Student: The target is an Arm DNA-binding domain-containing protein from Pedobacter, or possibly one domain of it. Its site combines helices and loops, with hydrophobic side chains among charged ones.

Target sequence: MKKHCKLSILFWLWKAKAAKDGKAPIYARLTIDNENVEMSTGRKVLPEFWDNNSKTVKEKGVEGKKTNSHLRDMTVDSERLYTVLQSRYDQIDPGLLKMLYKNPFDQKLKLQWKKKFYPR

Starting nanobody: QVQLQESGGGLVQAGGSLRLTCALSERAGLIVSMGWFRQPPGKEREFVASLNVIMERTHYTDSVKGRFTISRDNAENTLYLQMNSLKTEDTAVYYCAALVLEPGKGFVLKAYWGQGTQVTVSS

A model of the two together, with the target as the first chain:
């Protein structure tokens, strides 16, 4: 029987990886049934503008709003992906979610005849 | 097993419009993304547009933004490319592609390609 495991998404600031401009990258941790993976959000923020209680950027300018909108989009997209996968398959790990979220079919990739990441 | 069939290509004057259609001949596994590539005469195949079917996100190469629209039939596995304000530079063989997640001993992403349809834009 299918277990109703929830997807948990946690954003966090990786202060140790701050660049020369002082901005640190924001990462997402995806958790399903006690397994997790982490992926970059592609966004950076000065640590003083990161609200660790709400897991959002407290800067009100255009860049802060774009970053918060991006984090919300990542949450919505990941939850939608998880819902679709659960409708079709019994066991979904967060690694598969990360792989599909990053979707290699984007404007910089040539579609090639791709081999699976692990052979049959 | 899985086949993509393009249609809707042809000869059109610059400034005109064409609508390309891509249909899967069989149901595949979980379709993750579909898209269009094109190969201009004497050039390498290049990305045109894509649609992530699950997250409903679209992407376009810069040269077609505002002129081309990718969409999908809600009921079927049919992909469209509406091409407006066509230019002679758009002359190419257009290929449909799909990225499909298939289960096995783990999950595999497989790419499927159509045979291509010729679009010729004359001045």
């Amino acid at each position: 029987m299918k277990k109703h495991c929830k997807l948990s998404i946690l954003f966090w600031l990786w202060k140790a990886k701050a660049a020369k401009d002082g901005k640190a990258p924001i990462y997402a941790r995806l958790t399903i049934d006690n397994e997790n993976v982490e992926m970059s959000t592609g966004r950076k923020v000065l640590p003083e503008f990161w609200d660790n209680n709400s897991k959002t950027v407290k800067e009100k300018g255009v860049e802060g709003k774009k970053t918060n909108s991006h984090l919300r989009d990542m949450t919505v997209d990941s939850e939608r992906l998880y819902t679709v996968l659960q409708s079709r398959y019994d066991q979904i790990d967060p690694g598969l979610l990360k792989m599909l979220y990053k979707n290699p079919f984007d404007q910089k990739l040539k579609l090639q005849w791709k081999k699976k990441f692990y052979p049959r | 097993q899985v086949q993509l069939q393009e249609s809707g290509g042809g000869l059109v004057q610059a400034g005109g419009s064409l609508r390309l259609t891509c249909a899967l001949s069989e149901r595949a596994g979980l379709i993750v993304s579909m898209g269009w590539f094109r190969q201009p005469p004497g050039k390498e195949r290049e990305f045109v547009a894509s649609l992530n079917v699950i997250m409903e996100r679209t992407h376009y190469t810069d040269s077609v933004k505002g002129r081309f629209t990718i969409s999908r039939d809600n009921a079927e596995n049919t992909l469209y490319l509406q091409m407006n304000s066509l230019k002679t530079e758009d002359t190419a063989v257009y290929y449909c592609a799909a990225l499909v997640l298939e289960p096995g001993k783990g999950f595999v992403l497989k790419a499927y390609w159509g045979q291509g349809t010729q679009v010729t834009v004359s001045s």

Numbering runs sequentially along each chain, not by an antibody scheme. How do the two meet?

Tutor: The binder's CDR1 touches target V84, R88 and L100, CDR2 forms salt bridges with target D73, D77 and R80, and CDR3 covers target Y89, L96 and M99. Framework and CDR residues gather around target F105. These structures and binding effects are all computed; none of the binders has been made or assayed.

Student: What does mutating the binder with M55L + P103D + A111L do?

Tutor: Predicted binding is essentially unchanged. In CDR2, L55 keeps methionine's contacts with target D77 and Y101 and adds R80 and L81. In CDR3, L111 reaches target F105 and D103 grazes target Y89. The extra contacts bring no net gain, so the starting design remains the current lead.

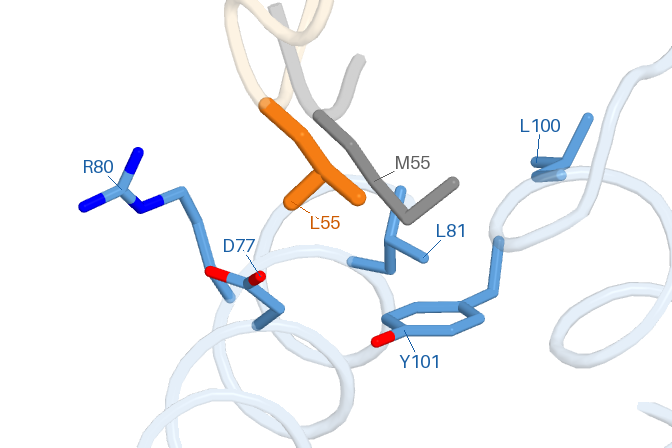
M55L beside target D77, R80, L81 and Y101, with the old side chain gray, the new one orange and target residues blue. The close-ups each come from a single predicted structure, whose polar contacts are dashed; the description keeps to bonds found in a majority of the models.

Student: And L30V + R57A + L101D?

Tutor: The modelled interaction gets much weaker, and the mutant cannot be placed reliably. In the current lead, L30 touches target V84, R57 pairs with target D73 and D77, and L101 meets target L96. Removing those salt bridges while putting a carboxylate beside leucine is plausibly costly.

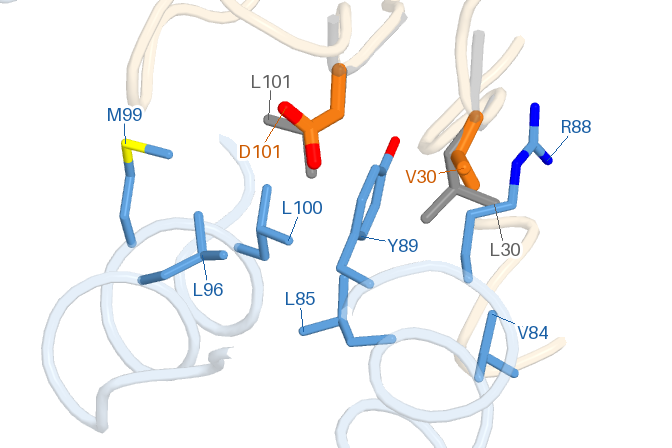
L101D and L30V laid onto the earlier pose, near target V84 and L96.

Student: How about L30I + G106D + L109Y?

Tutor: This is predicted to weaken binding. I30 keeps target V84 and adds R88, while position 106 stays peripheral. In CDR3, Y109 retains target M99 and L100 but trades P104 for the target's own L109. The ring may fit less well there, though the mutations cannot be separated.

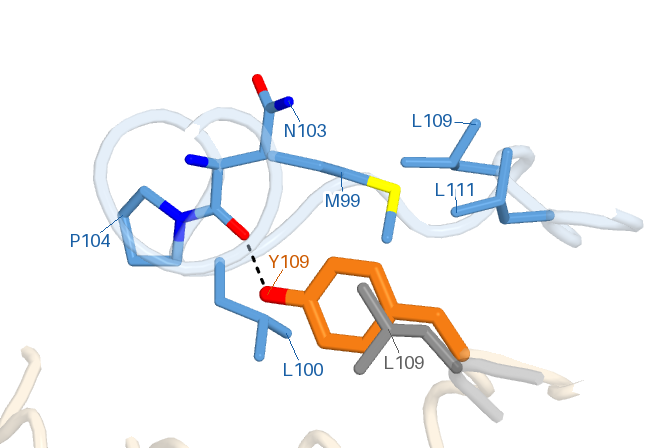
L109Y near target M99, L100, P104 and L109, with the old binder laid onto the new pose.

Student: What happens with A28D + L101Y + P103M?

Tutor: Predicted binding is reduced. Position 28 stays off the interface. Y101 keeps target L96, and both it and M103 gain target Y89, but the binder shifts and its F107 loses Y89. The new side chains may be displacing an existing contact.

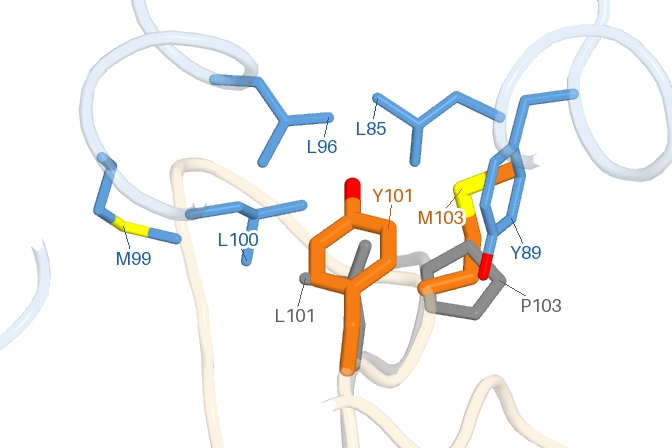
L101Y and P103M beside target Y89 and L96.

Student: What about L30K + L101R + V108I?

Tutor: Predicted binding drops sharply, with no trustworthy pose to inspect. Binder V108 has no stable contact to lose, but the two leucines lie against target V84 and L96. Those nonpolar partners probably cannot compensate charged groups for losing their surrounding water.

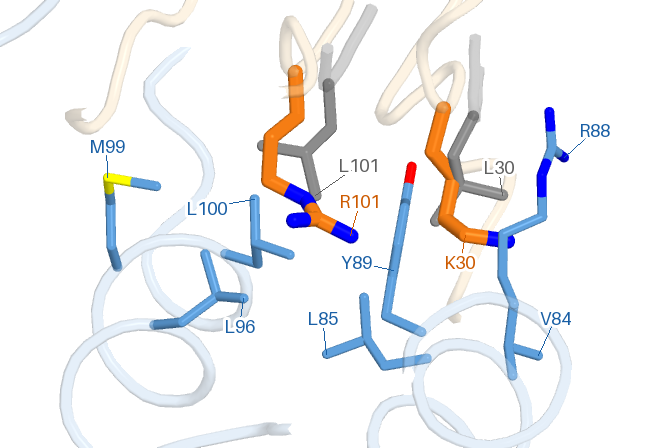
L101R and L30K laid onto the earlier pose, near target V84, R88 and L96.

Student: How does V32L + L99F + P103F fare?

Tutor: The modelled interaction gets far weaker. L32 still meets target L100, F99 still meets target P104 and F105, and F103 gains target Y89. Those contacts alone don't explain the loss, but the binder moves, perhaps to accommodate the larger side chains.

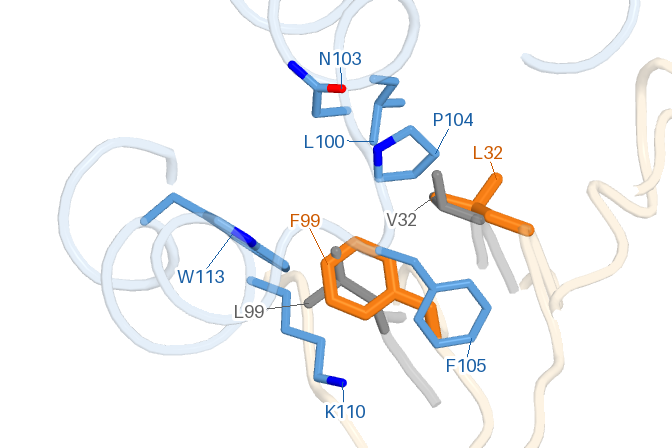
L99F and V32L beside target L100, P104 and F105.

Student: And N52H + L99V + A111L?

Tutor: Predicted binding is improved, and this mutant becomes the current lead. In CDR2, where N52 has no lasting contact, H52 hydrogen-bonds to the backbone of target L100, perhaps because histidine reaches farther. The smaller V99 keeps target P104 and F105, and L111 adds nonpolar contact with F105. The gain belongs to the set as a whole.

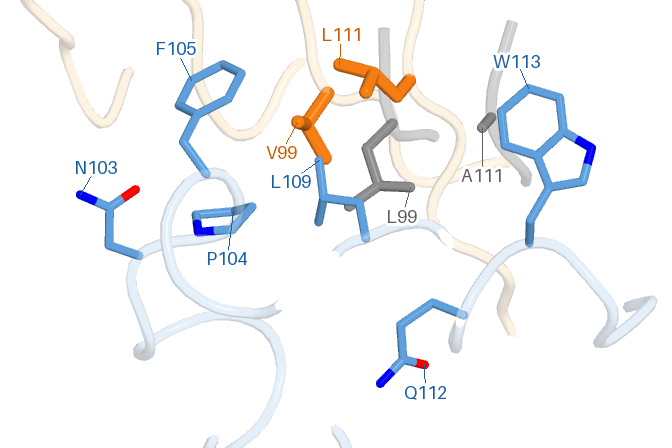
L99V and A111L beside target P104, F105 and W113.

Student: On that background, what does L101I + F107Y + K110R do?

Tutor: The modelled interaction holds about level. I101 keeps target Y89 but loses L96. Y107 preserves phenylalanine's contacts with both, adds target W113, and hydrogen-bonds to the backbone of target Q91. Binder position 110 stays unengaged. Gains and losses may cancel, and the mutations are not kept.

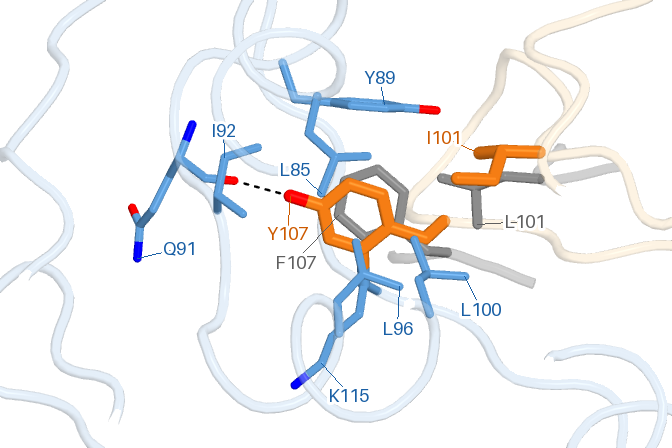
F107Y and L101I near target Y89, Q91 and L96.

Student: What about I54L + L109I + L111N?

Tutor: These are predicted to weaken binding. I109 retains target M99 and L100, but L54 keeps only target L81, losing V84, and the polar N111 lets go of target F105. As the binder shifts, its L30 also loses V84 and its R57 loses the salt bridge to target D73. The cost seems spread across the interface.

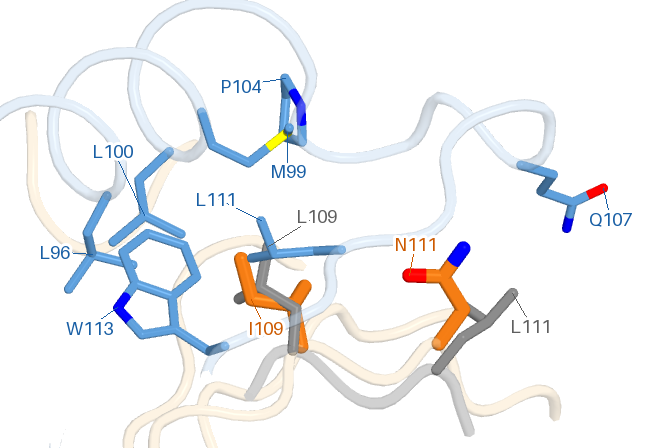
L109I and L111N near target M99, L100 and P104.

Student: And G104F + K105W + V108L in CDR3?

Tutor: Predicted binding hardly moves, so the current lead stays. F104 finds no steady partner, W105 exchanges lysine's packing against target Y118 for a brush with K116, and L108 only skims target W113. Hydrophobic bulk seems to offer little without a surface to settle against.

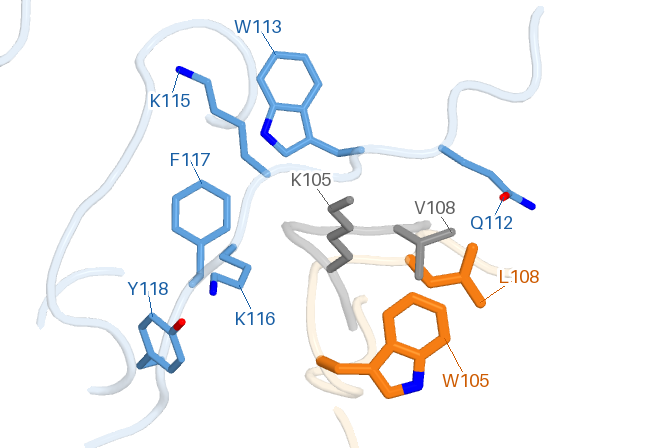
V108L and K105W near target W113, K116 and Y118.

Student: What comes of M55I + E56R + L111A?

Tutor: Predicted binding is about the same, and nothing is carried forward. I55 retains target D77 and Y101. R56 replaces a salt bridge to target R80 with a nearby like charge, and A111 loses target F105. The contacts don't explain this tolerance, though it suggests neither lost interaction is essential.

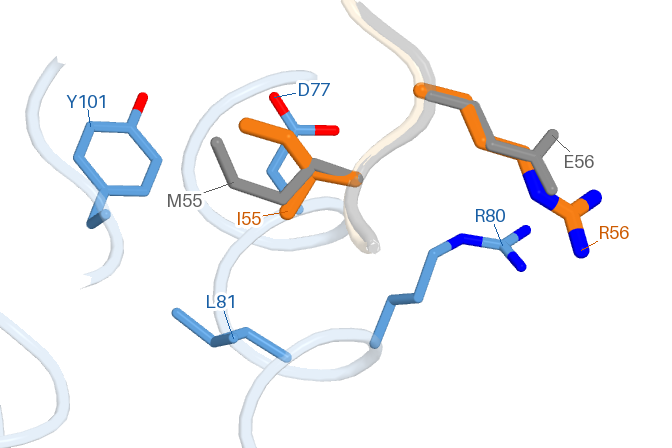
M55I and E56R beside target D77, R80 and Y101.

Student: How about I54F + G106L + V108L?

Tutor: The modelled interaction weakens greatly. F54 still touches target L81 and V84, but the binder repositions. L106 loses glycine's faint contact with target F117 and Y118, and position 108 stays free. A ring may suit the helical surface poorly, or CDR3 may be disturbed; the contacts don't settle it.

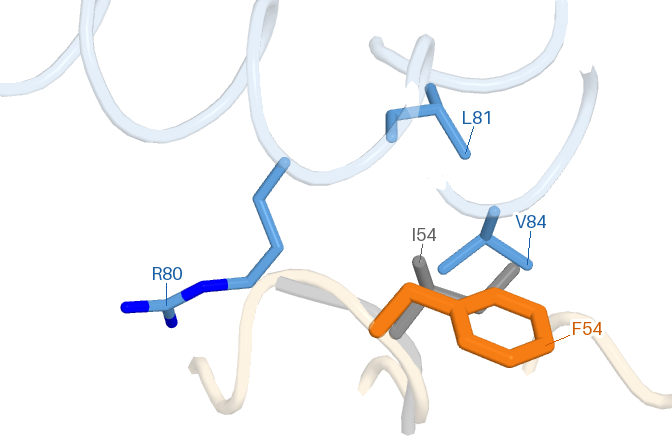
I54F beside target R80, L81 and V84.

Student: What does S33N + G35A + G104S do?

Tutor: It leaves predicted binding roughly unchanged. In CDR1, N33 touches target P104 and F105 just as serine does, and the added methyl of A35 makes fuller contact with F105. Binder position 104 remains without a partner. The current lead stands.

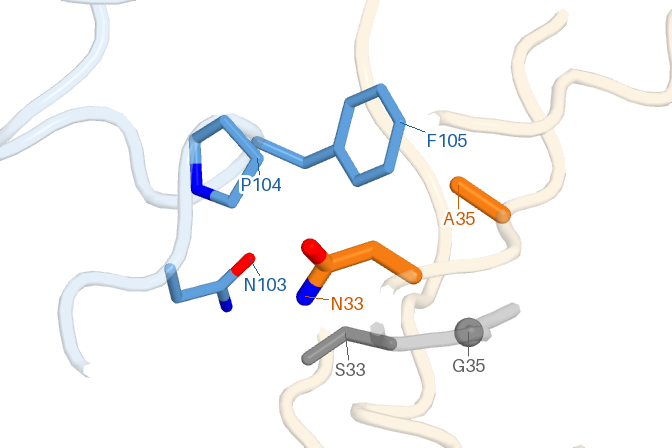
S33N and G35A beside target N103, P104 and F105.

Student: And L30Y + I54L + E102L?

Tutor: Predicted binding is greatly reduced. Y30 keeps target R88 but trades V84 for Y89. L54 also loses target V84, retaining L81, and binder position 102 makes no steady contact either way. Uncovering V84 from both sides is a plausible cause: leucine matches isoleucine in size but branches differently.

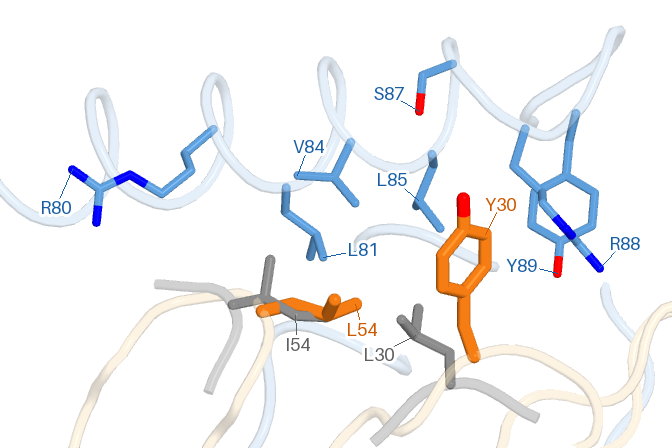
L30Y and I54L near target L81, V84, R88 and Y89.

Student: What happens with M34P + A97I + G104L?

Tutor: The modelled interaction gets weaker. P34 loses a slight contact with target F105, the bulkier I97 still meets that ring, and L104 stays unengaged. The binder shifts, gaining contacts with target L81, N103 and K110 while its L30 loses target V84 and its S33 loses F105. Proline may distort the backbone, or isoleucine may crowd F105.

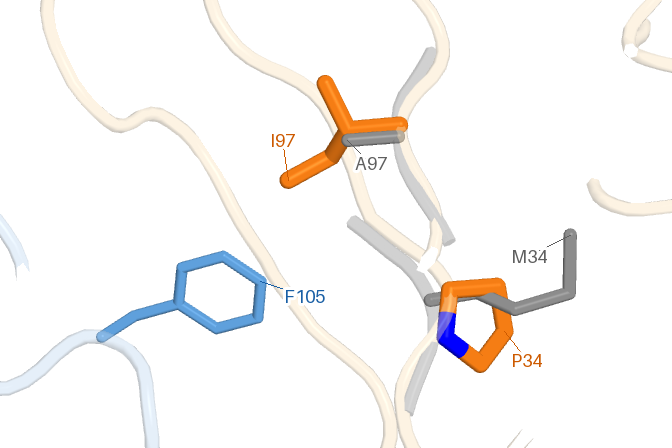
A97I and M34P beside target F105, with the old binder laid onto the new pose.

Student: How does V99Q + G106F + K110N compare?

Tutor: No real change in binding is predicted, so it is not adopted. Q99 keeps target P104 but loses F105, while F106 turns a glancing contact with target Y118 into packing, possibly compensating. Binder position 110 still has no partner. Glycine is apparently not required at 106.

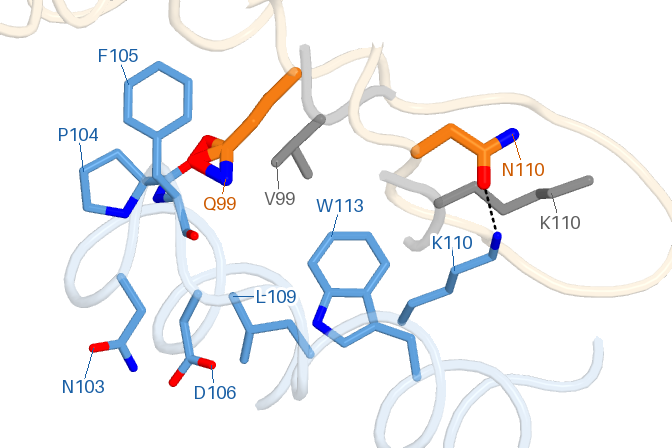
V99Q and K110N near target P104, F105 and W113.

Student: What about K105E + F107Y + L109R?

Tutor: The modelled interaction is about as strong as before. E105 gives up packing against target Y118, and Y107 again bonds to the backbone of target Q91. R109 keeps target M99 and loses L100, but hydrogen-bonds to the backbone of target P104 and D106. The binder moves, its S50 and A97 leaving target F105 as its L111 gains target Q107. Polar contacts may offset lost packing, and the current lead stays.

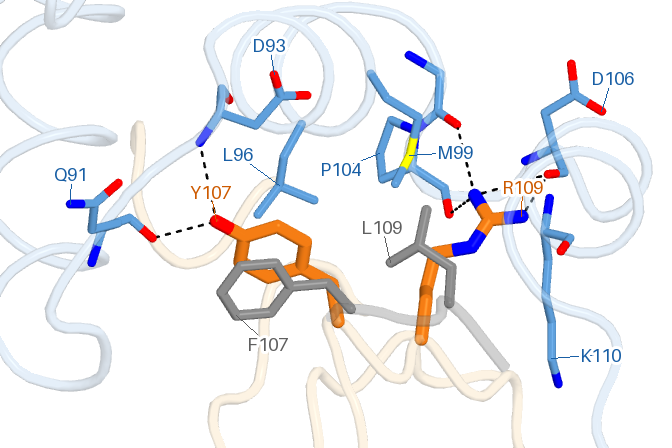
L109R and F107Y near target Q91, M99, P104 and D106.

Student: And S33H + P103D + K105G?

Tutor: This is predicted to strengthen binding, and it becomes the current lead. H33 keeps serine's contacts with target P104 and F105 and adds hydrogen bonds to the backbone of target L100 and K102. Unlike the unengaged proline, D103 rests against target Y89 and forms a salt bridge with target R120. G105 largely releases target Y118, while binder I54 gains a backbone hydrogen bond to target R80. The new polar pairings probably help, but P103D also appears in an earlier neutral mutant, so its value may depend on context.

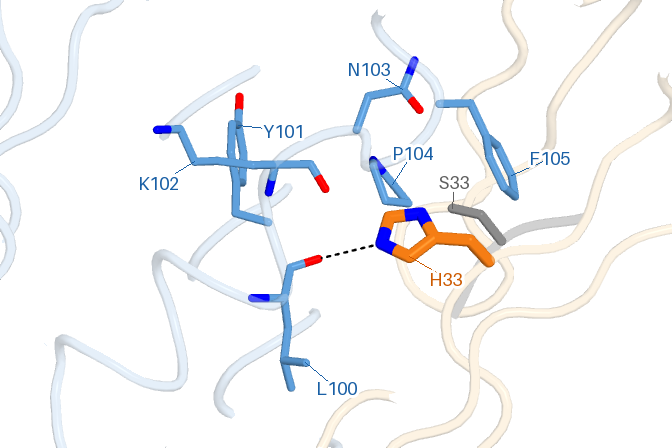
S33H beside target L100, K102, P104 and F105.

Student: Which design is best overall?

Tutor: The one carrying S33H + N52H + L99V + P103D + K105G + A111L. Its predicted binding is far better than the starting design's, and its interface is modelled with confidence.

Final sequence: QVQLQESGGGLVQAGGSLRLTCALSERAGLIVHMGWFRQPPGKEREFVASLHVIMERTHYTDSVKGRFTISRDNAENTLYLQMNSLKTEDTAVYYCAAVVLEDGGGFVLKLYWGQGTQVTVSS

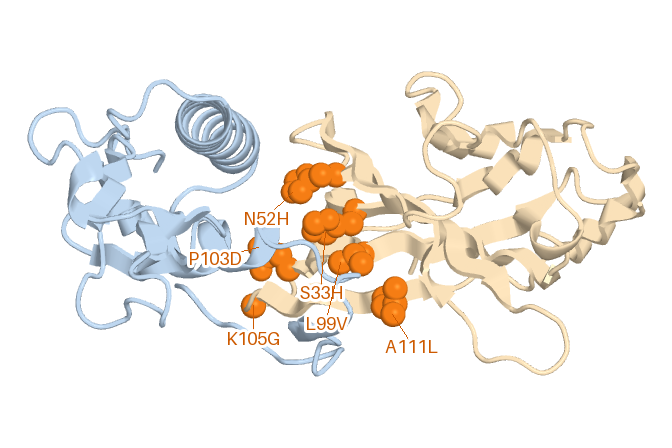
The whole final complex, with the target pale blue, the binder pale orange and side chains that differ from the start as orange spheres.

Student: So what does this target want from a binder?

Tutor: The predictions favor well-fitted hydrophobic packing supported by polar contacts. Binder F37, F47, S50, A97 and V99 surround target F105 with aromatic and compact side chains. Binder V32, L101, F107 and L109 cover the patch formed by target Y89, L96, M99 and L100. The aliphatic L30 and I54 suit the target helix bearing L81, V84 and R88; every mutant altering either has reduced predicted binding.

For polar contacts, they favor histidines at binder 33 and 52 to reach the target backbone around L100, arginine at 57 facing target D73 and D77, and aspartate at 103 facing target R120. Binder positions 55, 56 and 110 look more forgiving.

They argue against charges at binder 30 and 101, extra bulk at 54, 97 and 99, and proline at 34, and show no gain from large hydrophobic residues at 104 to 106. Because the mutations always come in groups, each of these single-position preferences remains an inference.